# Comparing nanobody designs against a LeuA domain

The target is a Gordonia protein containing the allosteric (dimerisation) domain of 2-isopropylmalate synthase LeuA.

Target sequence: MDWNGFTSTYAPEGSIRLGSWTIEPAARDQIDCRATLSIDDRTMSLHAKASGPISAMTSMLYDIGAPIQILSLHQRTSGDQVITFLLCENDDRQCWAAGFGASSDEASVNALIAGANRLLPTARL

Starting nanobody: QLQLVESGGGLVQAGGSMRLSCAASRNVLIIEMGWHRQAPGKQRELVAKIMISRTTYADSVKGRFTISRDNTKNTVYLQMNSLKVEDTAVYYCAAFVLLEMKDYWGQGTQVTVSS

Predicted complex (target, then binder):
């Protein structure tokens, strides 16, 4: 398996794309997260208050009709990148998904979006 | 269940070269292979690893060591050039199997660099 085969399987692009996002501290160890998500040609601005970036993005995906549960998380480093693997579930379908980033949070949010794209084809959104 | 078989260790003079090999016993999806080493009285440390095609090196070996992986994929190599006495250690092969989320380790091969 080469790099393109790996990424096309576990980190596929799809209808859901992350645009900008920002994270600010909030009270009681929470964060305020604002993001833009694109679904095909539509862009939406979303806001979530959560305990962390993964929870915030899960909430945002739920709000757009893409509910994903995370059953397992595994992280590794490779050079200056972090790679997060998530075991994602929607209904009774499961998949592993991967995401990359310079930080743990970036890699994990990208993995979650990849999981949504694997489990929820755009025709449902 | 997966076995990693190292080869290529031994005695070499400082300034010399040596190539280590590690073969996996099964054809499973191994996305990362690498080498760690442990000198006497020291903790095991990463030397080099390759995830698919992306390499990582410890600072102490950059420019001297090269990791590579066979295109048929279950063998990793470590080319060690400009060897130093400080490189003396037991070298362990490691492999990460994706669908198990598990690392496997070889039994190690001794590399001794004499002055």
């Amino acid at each position: 398996m080469d790099w393109n085969g790996f990424t096309s399987t576990y980190a596929p692009e799809g209808s859901i794309r992350l645009g900008s996002w920002t994270i600010e501290p909030a009270a009681r160890d929470q964060i305020d997260c604002r993001a833009t998500l694109s679904i095909d040609d539509r862009t939406m601005s979303l806001h979530a208050k959560a305990s962390g970036p993964i929870s915030a993005m899960t909430s945002m995906l739920y709000d757009i009709g893409a509910p994903i549960q995370i059953l397992s998380l595994h992280q590794r480093t490779s050079g200056d990148q972090v790679i997060t693997f998530l075991l994602c579930e929607n209904d009774d379908r499961q998949c592993w998904a991967a995401g990359f980033g310079a930080s743990s949070d970036e890699a994990s949010v990208n993995a979650l979006i990849a999981g949504a794209n694997r489990l929820l084809p755009t025709a449902r959104l | 269940q997966l076995q990693l078989v190292e080869s290529g260790g031994g005695l070499v003079q400082a300034g010399g070269s040596m190539r280590l090999s590690c073969a996996a016993s099964r054809n499973v999806l191994i996305i990362e292979m690498g080498w760690h080493r442990q000198a006497p009285g020291k903790q095991r440390e990463l030397v080099a690893k390759i995830m698919i095609s992306r390499t990582t090196y410890a600072d102490s070996v950059k420019g001297r060591f090269t990791i590579s992986r066979d295109n048929t994929k279950n063998t990793v190599y470590l080319q060690m050039n400009s060897l130093k006495v400080e490189d003396t250690a037991v070298y362990y092969c490691a492999a990460f199997v994706l669908l198990e989320m598990k690392d496997y380790w070889g039994q190690g091969t001794q590399v001794t660099v004499s002055s």

The site on the target combines strand residues (His74, Arg76, Thr77, Ser78, Gln81, Ile83, Phe85, Trp96), helical aromatics (Trp3, Phe6, Tyr10) and loop residues (Met1, Asp2, Gly79, Asp80). The nanobody meets it with all three binding loops, CDR1 to CDR3. Numbering runs sequentially along each chain and follows no antibody scheme.

All structures and outcomes here are computed predictions, with no binding experiment behind them. Each design modifies the incumbent, the best so far, and is compared with it. Residues belong to the binder unless marked as the target's.

## 1. Glu32→Gln

Glu32 in CDR1 forms a salt bridge with target Arg76. What does Glu32→Gln do?

Result: Predicted affinity falls sharply. No reliable binding pose emerges. Glutamine keeps the size but lacks the charge, which suggests that the salt bridge matters.

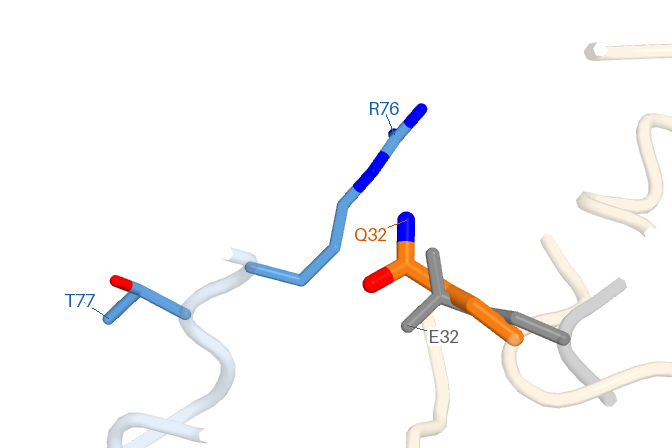
Glu32→Gln beside target Arg76 and Thr77, with the old side chain gray, the new one orange and target residues blue. Throughout, dashed lines are the polar contacts of just the one model drawn; the discussion ignores those that don't recur across predictions.

## 2. Phe96→Leu

Phe96 in CDR3 rests against target His74 and Arg76. How does Phe96→Leu fare?

Result: The design underperforms in silico. Its placement on the target is uncertain. Leucine is still hydrophobic, but a flat ring may fit the planar histidine and arginine groups better.

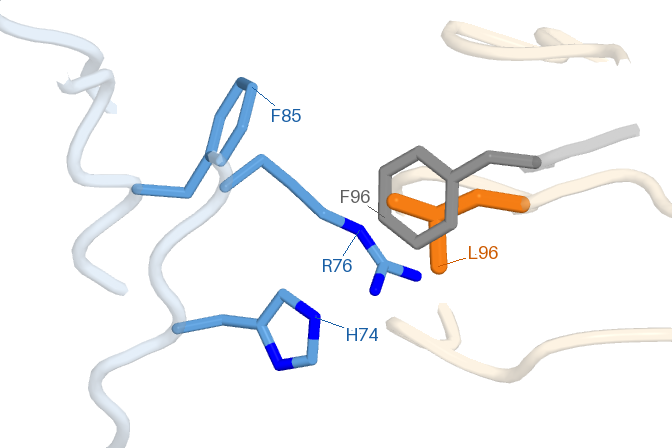
Phe96→Leu with target His74, Arg76 and Phe85.

## 3. Met51→Gln

Met51 in CDR2 lies against target Ser78 and Ile83. What follows from Met51→Gln?

Result: Predicted affinity falls steeply. The complex cannot be modelled with confidence. A polar amide probably suits the nonpolar surface of target Ile83 poorly.

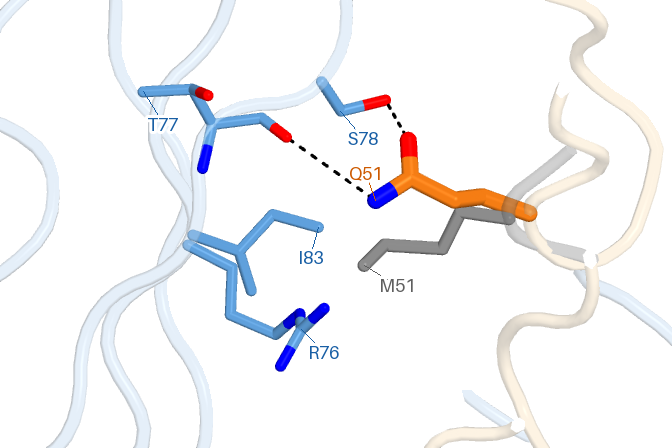
Met51→Gln near target Ser78 and Ile83.

## 4. Glu32→Ser

How does Glu32→Ser, a short hydroxyl side chain in CDR1, compare?

Result: It underperforms badly in silico. There is no dependable pose. Two different neutral replacements now point to a need for negative charge opposite target Arg76.

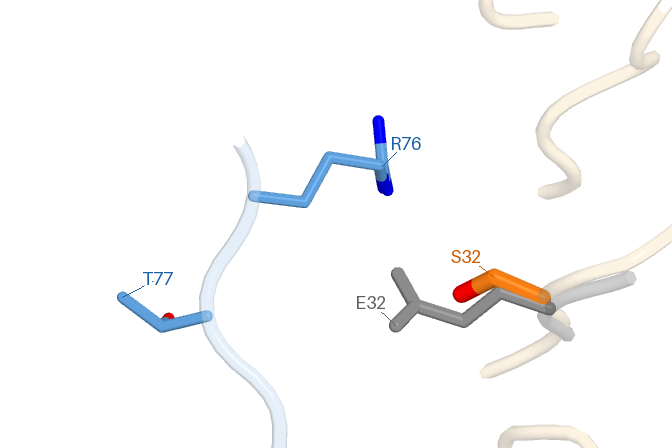
Glu32→Ser, laid onto the earlier design's pose, beside target Arg76 and Thr77.

## 5. Leu29→Ile/Leu98→Trp

Leu29 in CDR1 touches target Met1, and Leu98 in CDR3 touches target Tyr10 and Phe85. What happens with Leu29→Ile/Leu98→Trp?

Result: There is a large fall in predicted affinity. No convincing pose is found. Tryptophan may be too bulky here, but the effects of the two replacements cannot be separated.

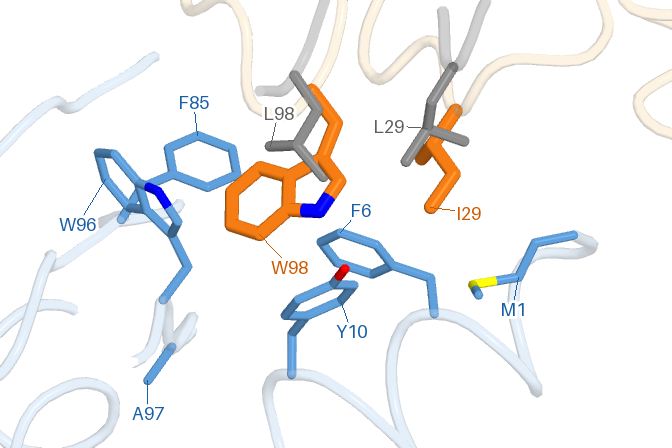
Leu29→Ile/Leu98→Trp with target Met1, Phe6, Tyr10, Phe85 and Trp96.

## 6. Thr56→His

What does Thr56→His change in CDR2?

Result: Predicted affinity holds about level, and the starting design remains the incumbent. Histidine still touches target Gly79 but loses threonine's hydrogen bond to its backbone, while Phe96 gains contact with target Phe85. That hydrogen bond appears dispensable.

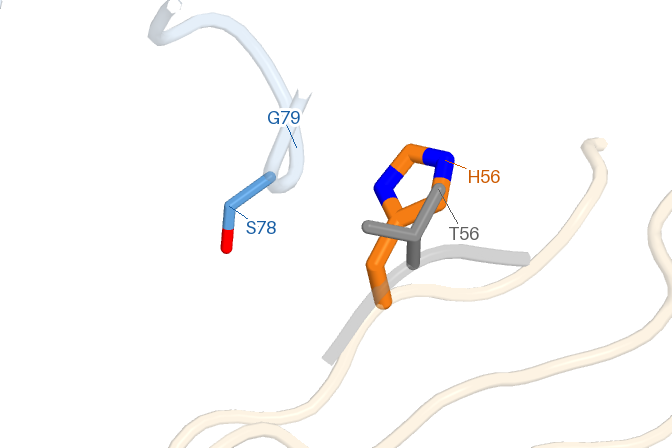
Thr56→His beside target Ser78 and Gly79.

## 7. Leu98→Phe/Met101→Phe

How does Leu98→Phe/Met101→Phe in CDR3 perform?

Result: Predicted affinity rises sharply, making this the incumbent. Phe98 keeps leucine's contacts with target Tyr10 and Phe85 and adds target Phe6 and Trp96. Phe101, like methionine, meets target His74, Phe85 and Trp96. Rings plausibly fill this aromatic patch better, though neither replacement can take sole credit.

The pose also shifts. Leu29 and Ile31 reach target Phe6, and Glu32 hydrogen-bonds to target Ser78. Lys49 loses its hydrogen bond to the backbone of target Thr77, Ile52 leaves target Asp2, and Arg54 leaves target Trp3.

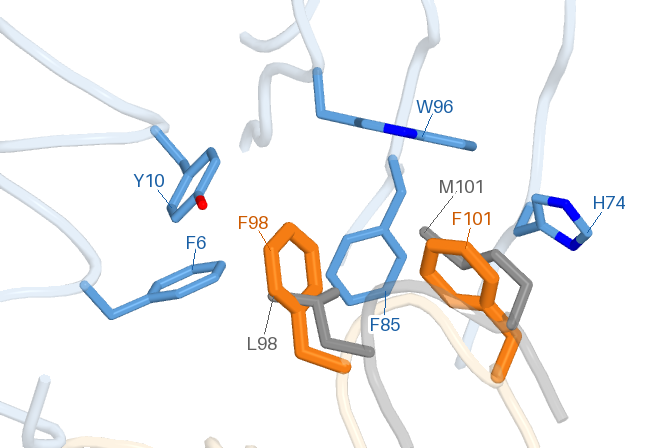
Leu98→Phe/Met101→Phe among target Phe6, Tyr10, His74, Phe85 and Trp96.

## 8. Ile52→Gly

What comes of Ile52→Gly, which removes a CDR2 side chain?

Result: The design outperforms the incumbent in silico and replaces it. Isoleucine lay against target Phe6 and Phe100, whereas glycine only grazes target Trp3. Met51 trades contact with target Gln81 for target Trp3, which framework Arg69 no longer touches. Removing bulk may let the loop settle more comfortably.

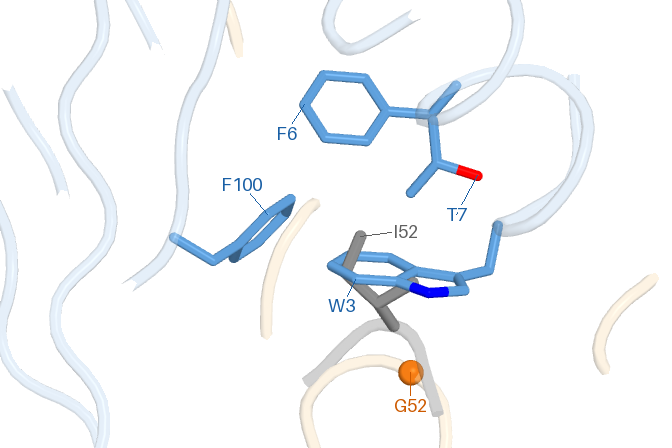
Ile52→Gly near target Trp3, Phe6 and Phe100.

## 9. Phe101→Ser

What is the effect of Phe101→Ser in CDR3?

Result: Predicted affinity falls far below the incumbent's. The pose becomes unreliable. Small, polar serine presumably cannot cover target His74, Phe85 and Trp96 as the ring does.

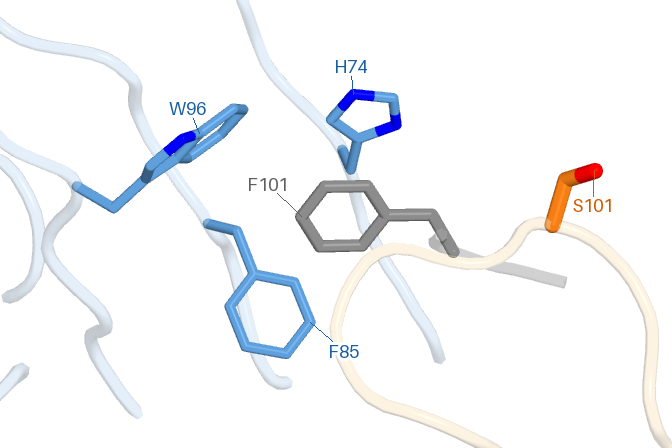
Phe101→Ser with target His74, Phe85 and Trp96.

## 10. Phe96→Ser

How does serine fare elsewhere in CDR3, as Phe96→Ser?

Result: In silico, it underperforms by a wide margin. Packing against target Arg76 and Phe85 gives way to a hydrogen bond with that arginine, and Ile31 also loses target Phe85. The new bond apparently cannot make up for the lost ring surface.

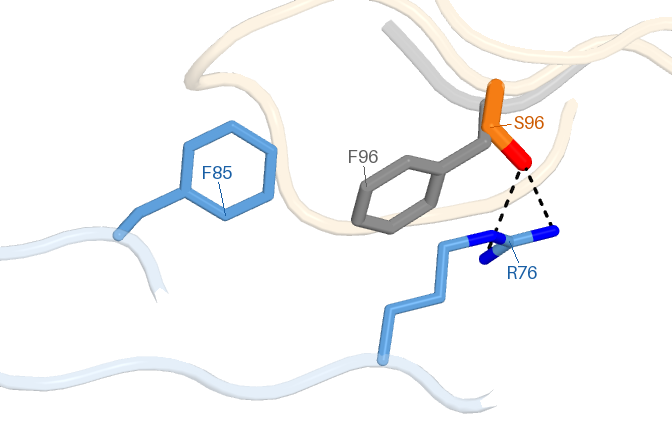
Phe96→Ser beside target Arg76 and Phe85.

## 11. Thr56→Asn

Where does Thr56→Asn in CDR2 leave the design?

Result: Predicted affinity is essentially unchanged, so threonine stays. Asparagine keeps the contact with target Gly79 and adds a hydrogen bond to target Ser78. Such a bond may merely replace one made with water.

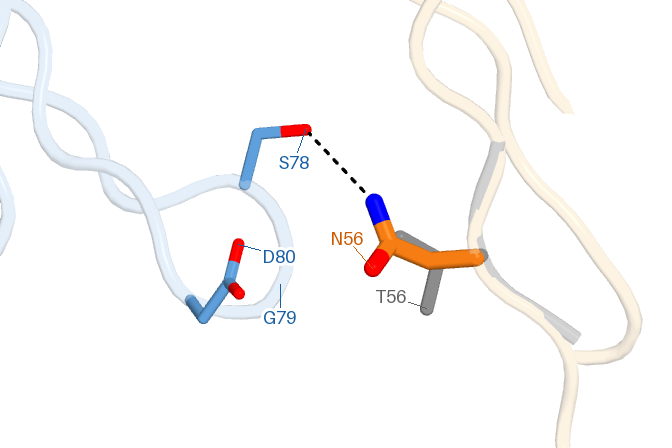
Thr56→Asn near target Ser78, Gly79 and Asp80.

## 12. Phe101→Leu

What does Phe101→Leu, an exchange of hydrophobic residues in CDR3, bring?

Result: It brings a steep fall in predicted affinity. Both side chains touch target His74, Phe85 and Trp96, so the contact partners alone do not explain it. A broad aromatic face may fit them more closely than a branched chain.

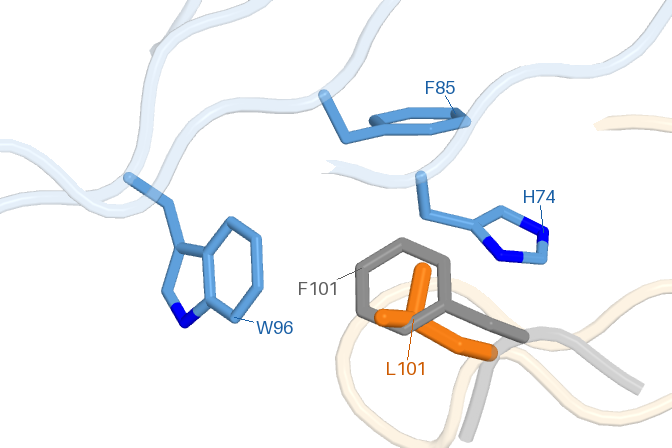
Phe101→Leu with target His74, Phe85 and Trp96.

## 13. Leu29→Met/Gly52→Leu

How does Leu29→Met/Gly52→Leu, spanning CDR1 and CDR2, compare?

Result: The pair underperforms in silico. Met29 retains the contacts with target Met1 and Phe6. Leu52 presses against target Trp3, Phe6 and Phe100, while Met51 loses target Trp3. This fits the idea that bulk at position 52 is unhelpful, although Met29 may contribute.

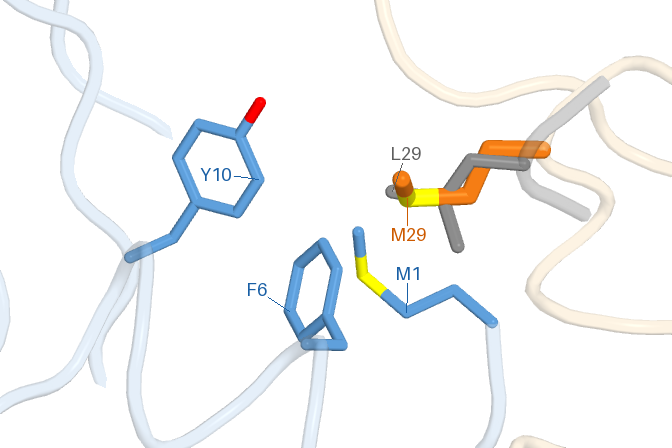
Leu29→Met beside target Met1, Phe6 and Tyr10.

## 14. Leu99→Pro

What happens when Leu99→Pro places a proline in CDR3?

Result: Predicted affinity rises, and this design becomes the incumbent. Leucine rested on target Trp96. Proline hardly reaches it, but Phe98 gains contact there relative to the previous incumbent. Proline's restricted backbone may hold the loop in a favorable shape.

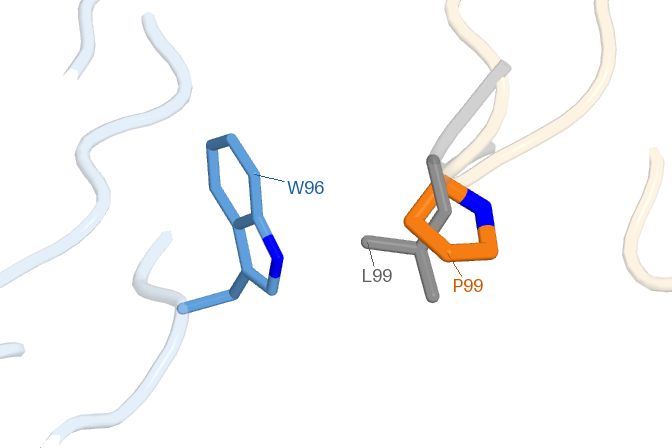
Leu99→Pro next to target Trp96.

## 15. Phe96→Gln/Phe101→Ser

How does Phe96→Gln/Phe101→Ser in CDR3 turn out?

Result: The design underperforms heavily in silico. Gln96 keeps target Arg76 but loses target Phe85, and Ser101 keeps target His74 but loses target Phe85 and Trp96. Although Leu29 gains target Tyr10, uncovering the aromatic patch probably outweighs that.

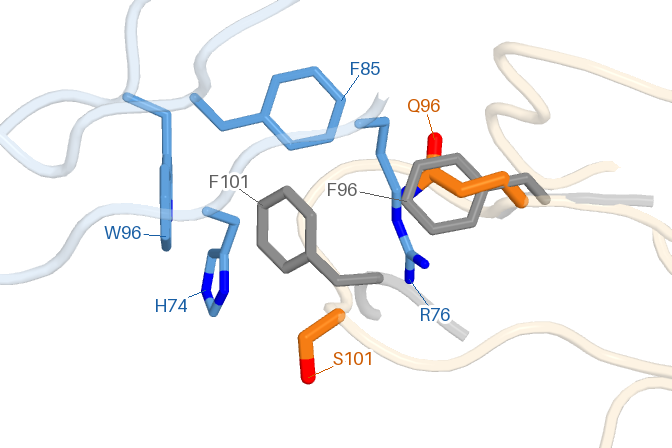
Phe96→Gln/Phe101→Ser with target His74, Arg76, Phe85 and Trp96.

## 16. Ile31→Trp

What does the larger side chain of Ile31→Trp do in CDR1?

Result: Predicted affinity falls greatly. Tryptophan keeps isoleucine's contacts with target Phe6 and Phe85 and adds target Trp3, Ile83 and Phe100, but Phe96 loses target Phe85. The large ring may crowd its neighbor despite touching more of the target.

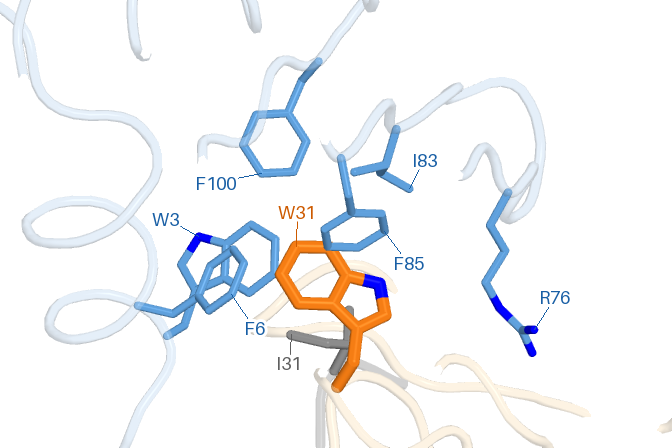
Ile31→Trp among target Trp3, Phe6, Ile83, Phe85 and Phe100.

## 17. Phe98→Met

How does Phe98→Met in CDR3 compare?

Result: It underperforms in silico, so phenylalanine stays. Methionine retains target Tyr10, Phe85 and Trp96 but misses target Phe6. Meanwhile Leu29 gains target Tyr10, and Thr56 leaves target Gly79. The ring seems better at spanning the helical and strand aromatics.

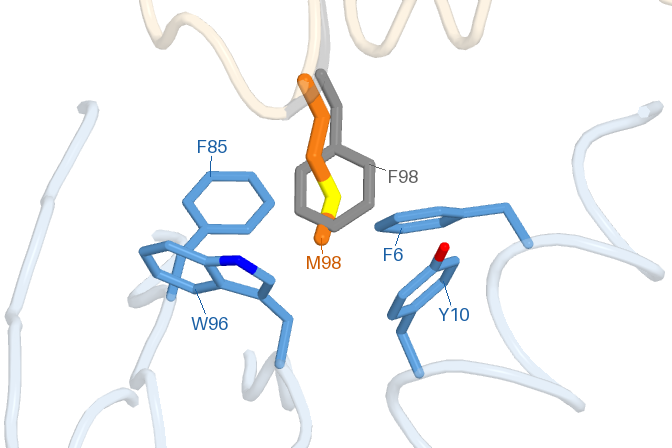
Phe98→Met with target Phe6, Tyr10, Phe85 and Trp96.

## The overall best

Design 14 far outperforms the starting nanobody in silico and has a confidently modelled interface. It carries Ile52→Gly/Leu98→Phe/Leu99→Pro/Met101→Phe.

Final sequence: QLQLVESGGGLVQAGGSMRLSCAASRNVLIIEMGWHRQAPGKQRELVAKIMGSRTTYADSVKGRFTISRDNTKNTVYLQMNSLKVEDTAVYYCAAFVFPEFKDYWGQGTQVTVSS

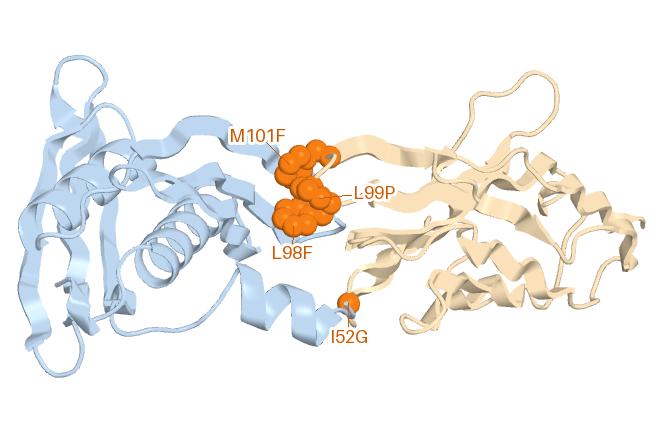
The whole final complex, with the target pale blue, the binder pale orange and side chains that differ from the start as orange spheres.

## What this target wants

The predictions favor phenylalanine at binder positions 96, 98 and 101, surrounding target Phe85 and reaching target Phe6, Tyr10, His74, Arg76 and Trp96. They also favor a negative charge at position 32, where glutamate pairs with target Arg76. Asp103 pairs with the same arginine but is never varied.

Around this core, the predictions prefer moderately sized hydrophobic side chains, Ile31 and Met51, along with glycine at 52 and proline at 99, which may act through loop shape. Position 56 tolerates threonine, histidine or asparagine.

For predicted affinity, the changes to avoid are neutralizing Glu32, putting a polar amide at 51, replacing the CDR3 phenylalanines with non-aromatic residues, and adding bulk at 31 or 52. Extra contacts or hydrogen bonds alone do not ensure a better prediction.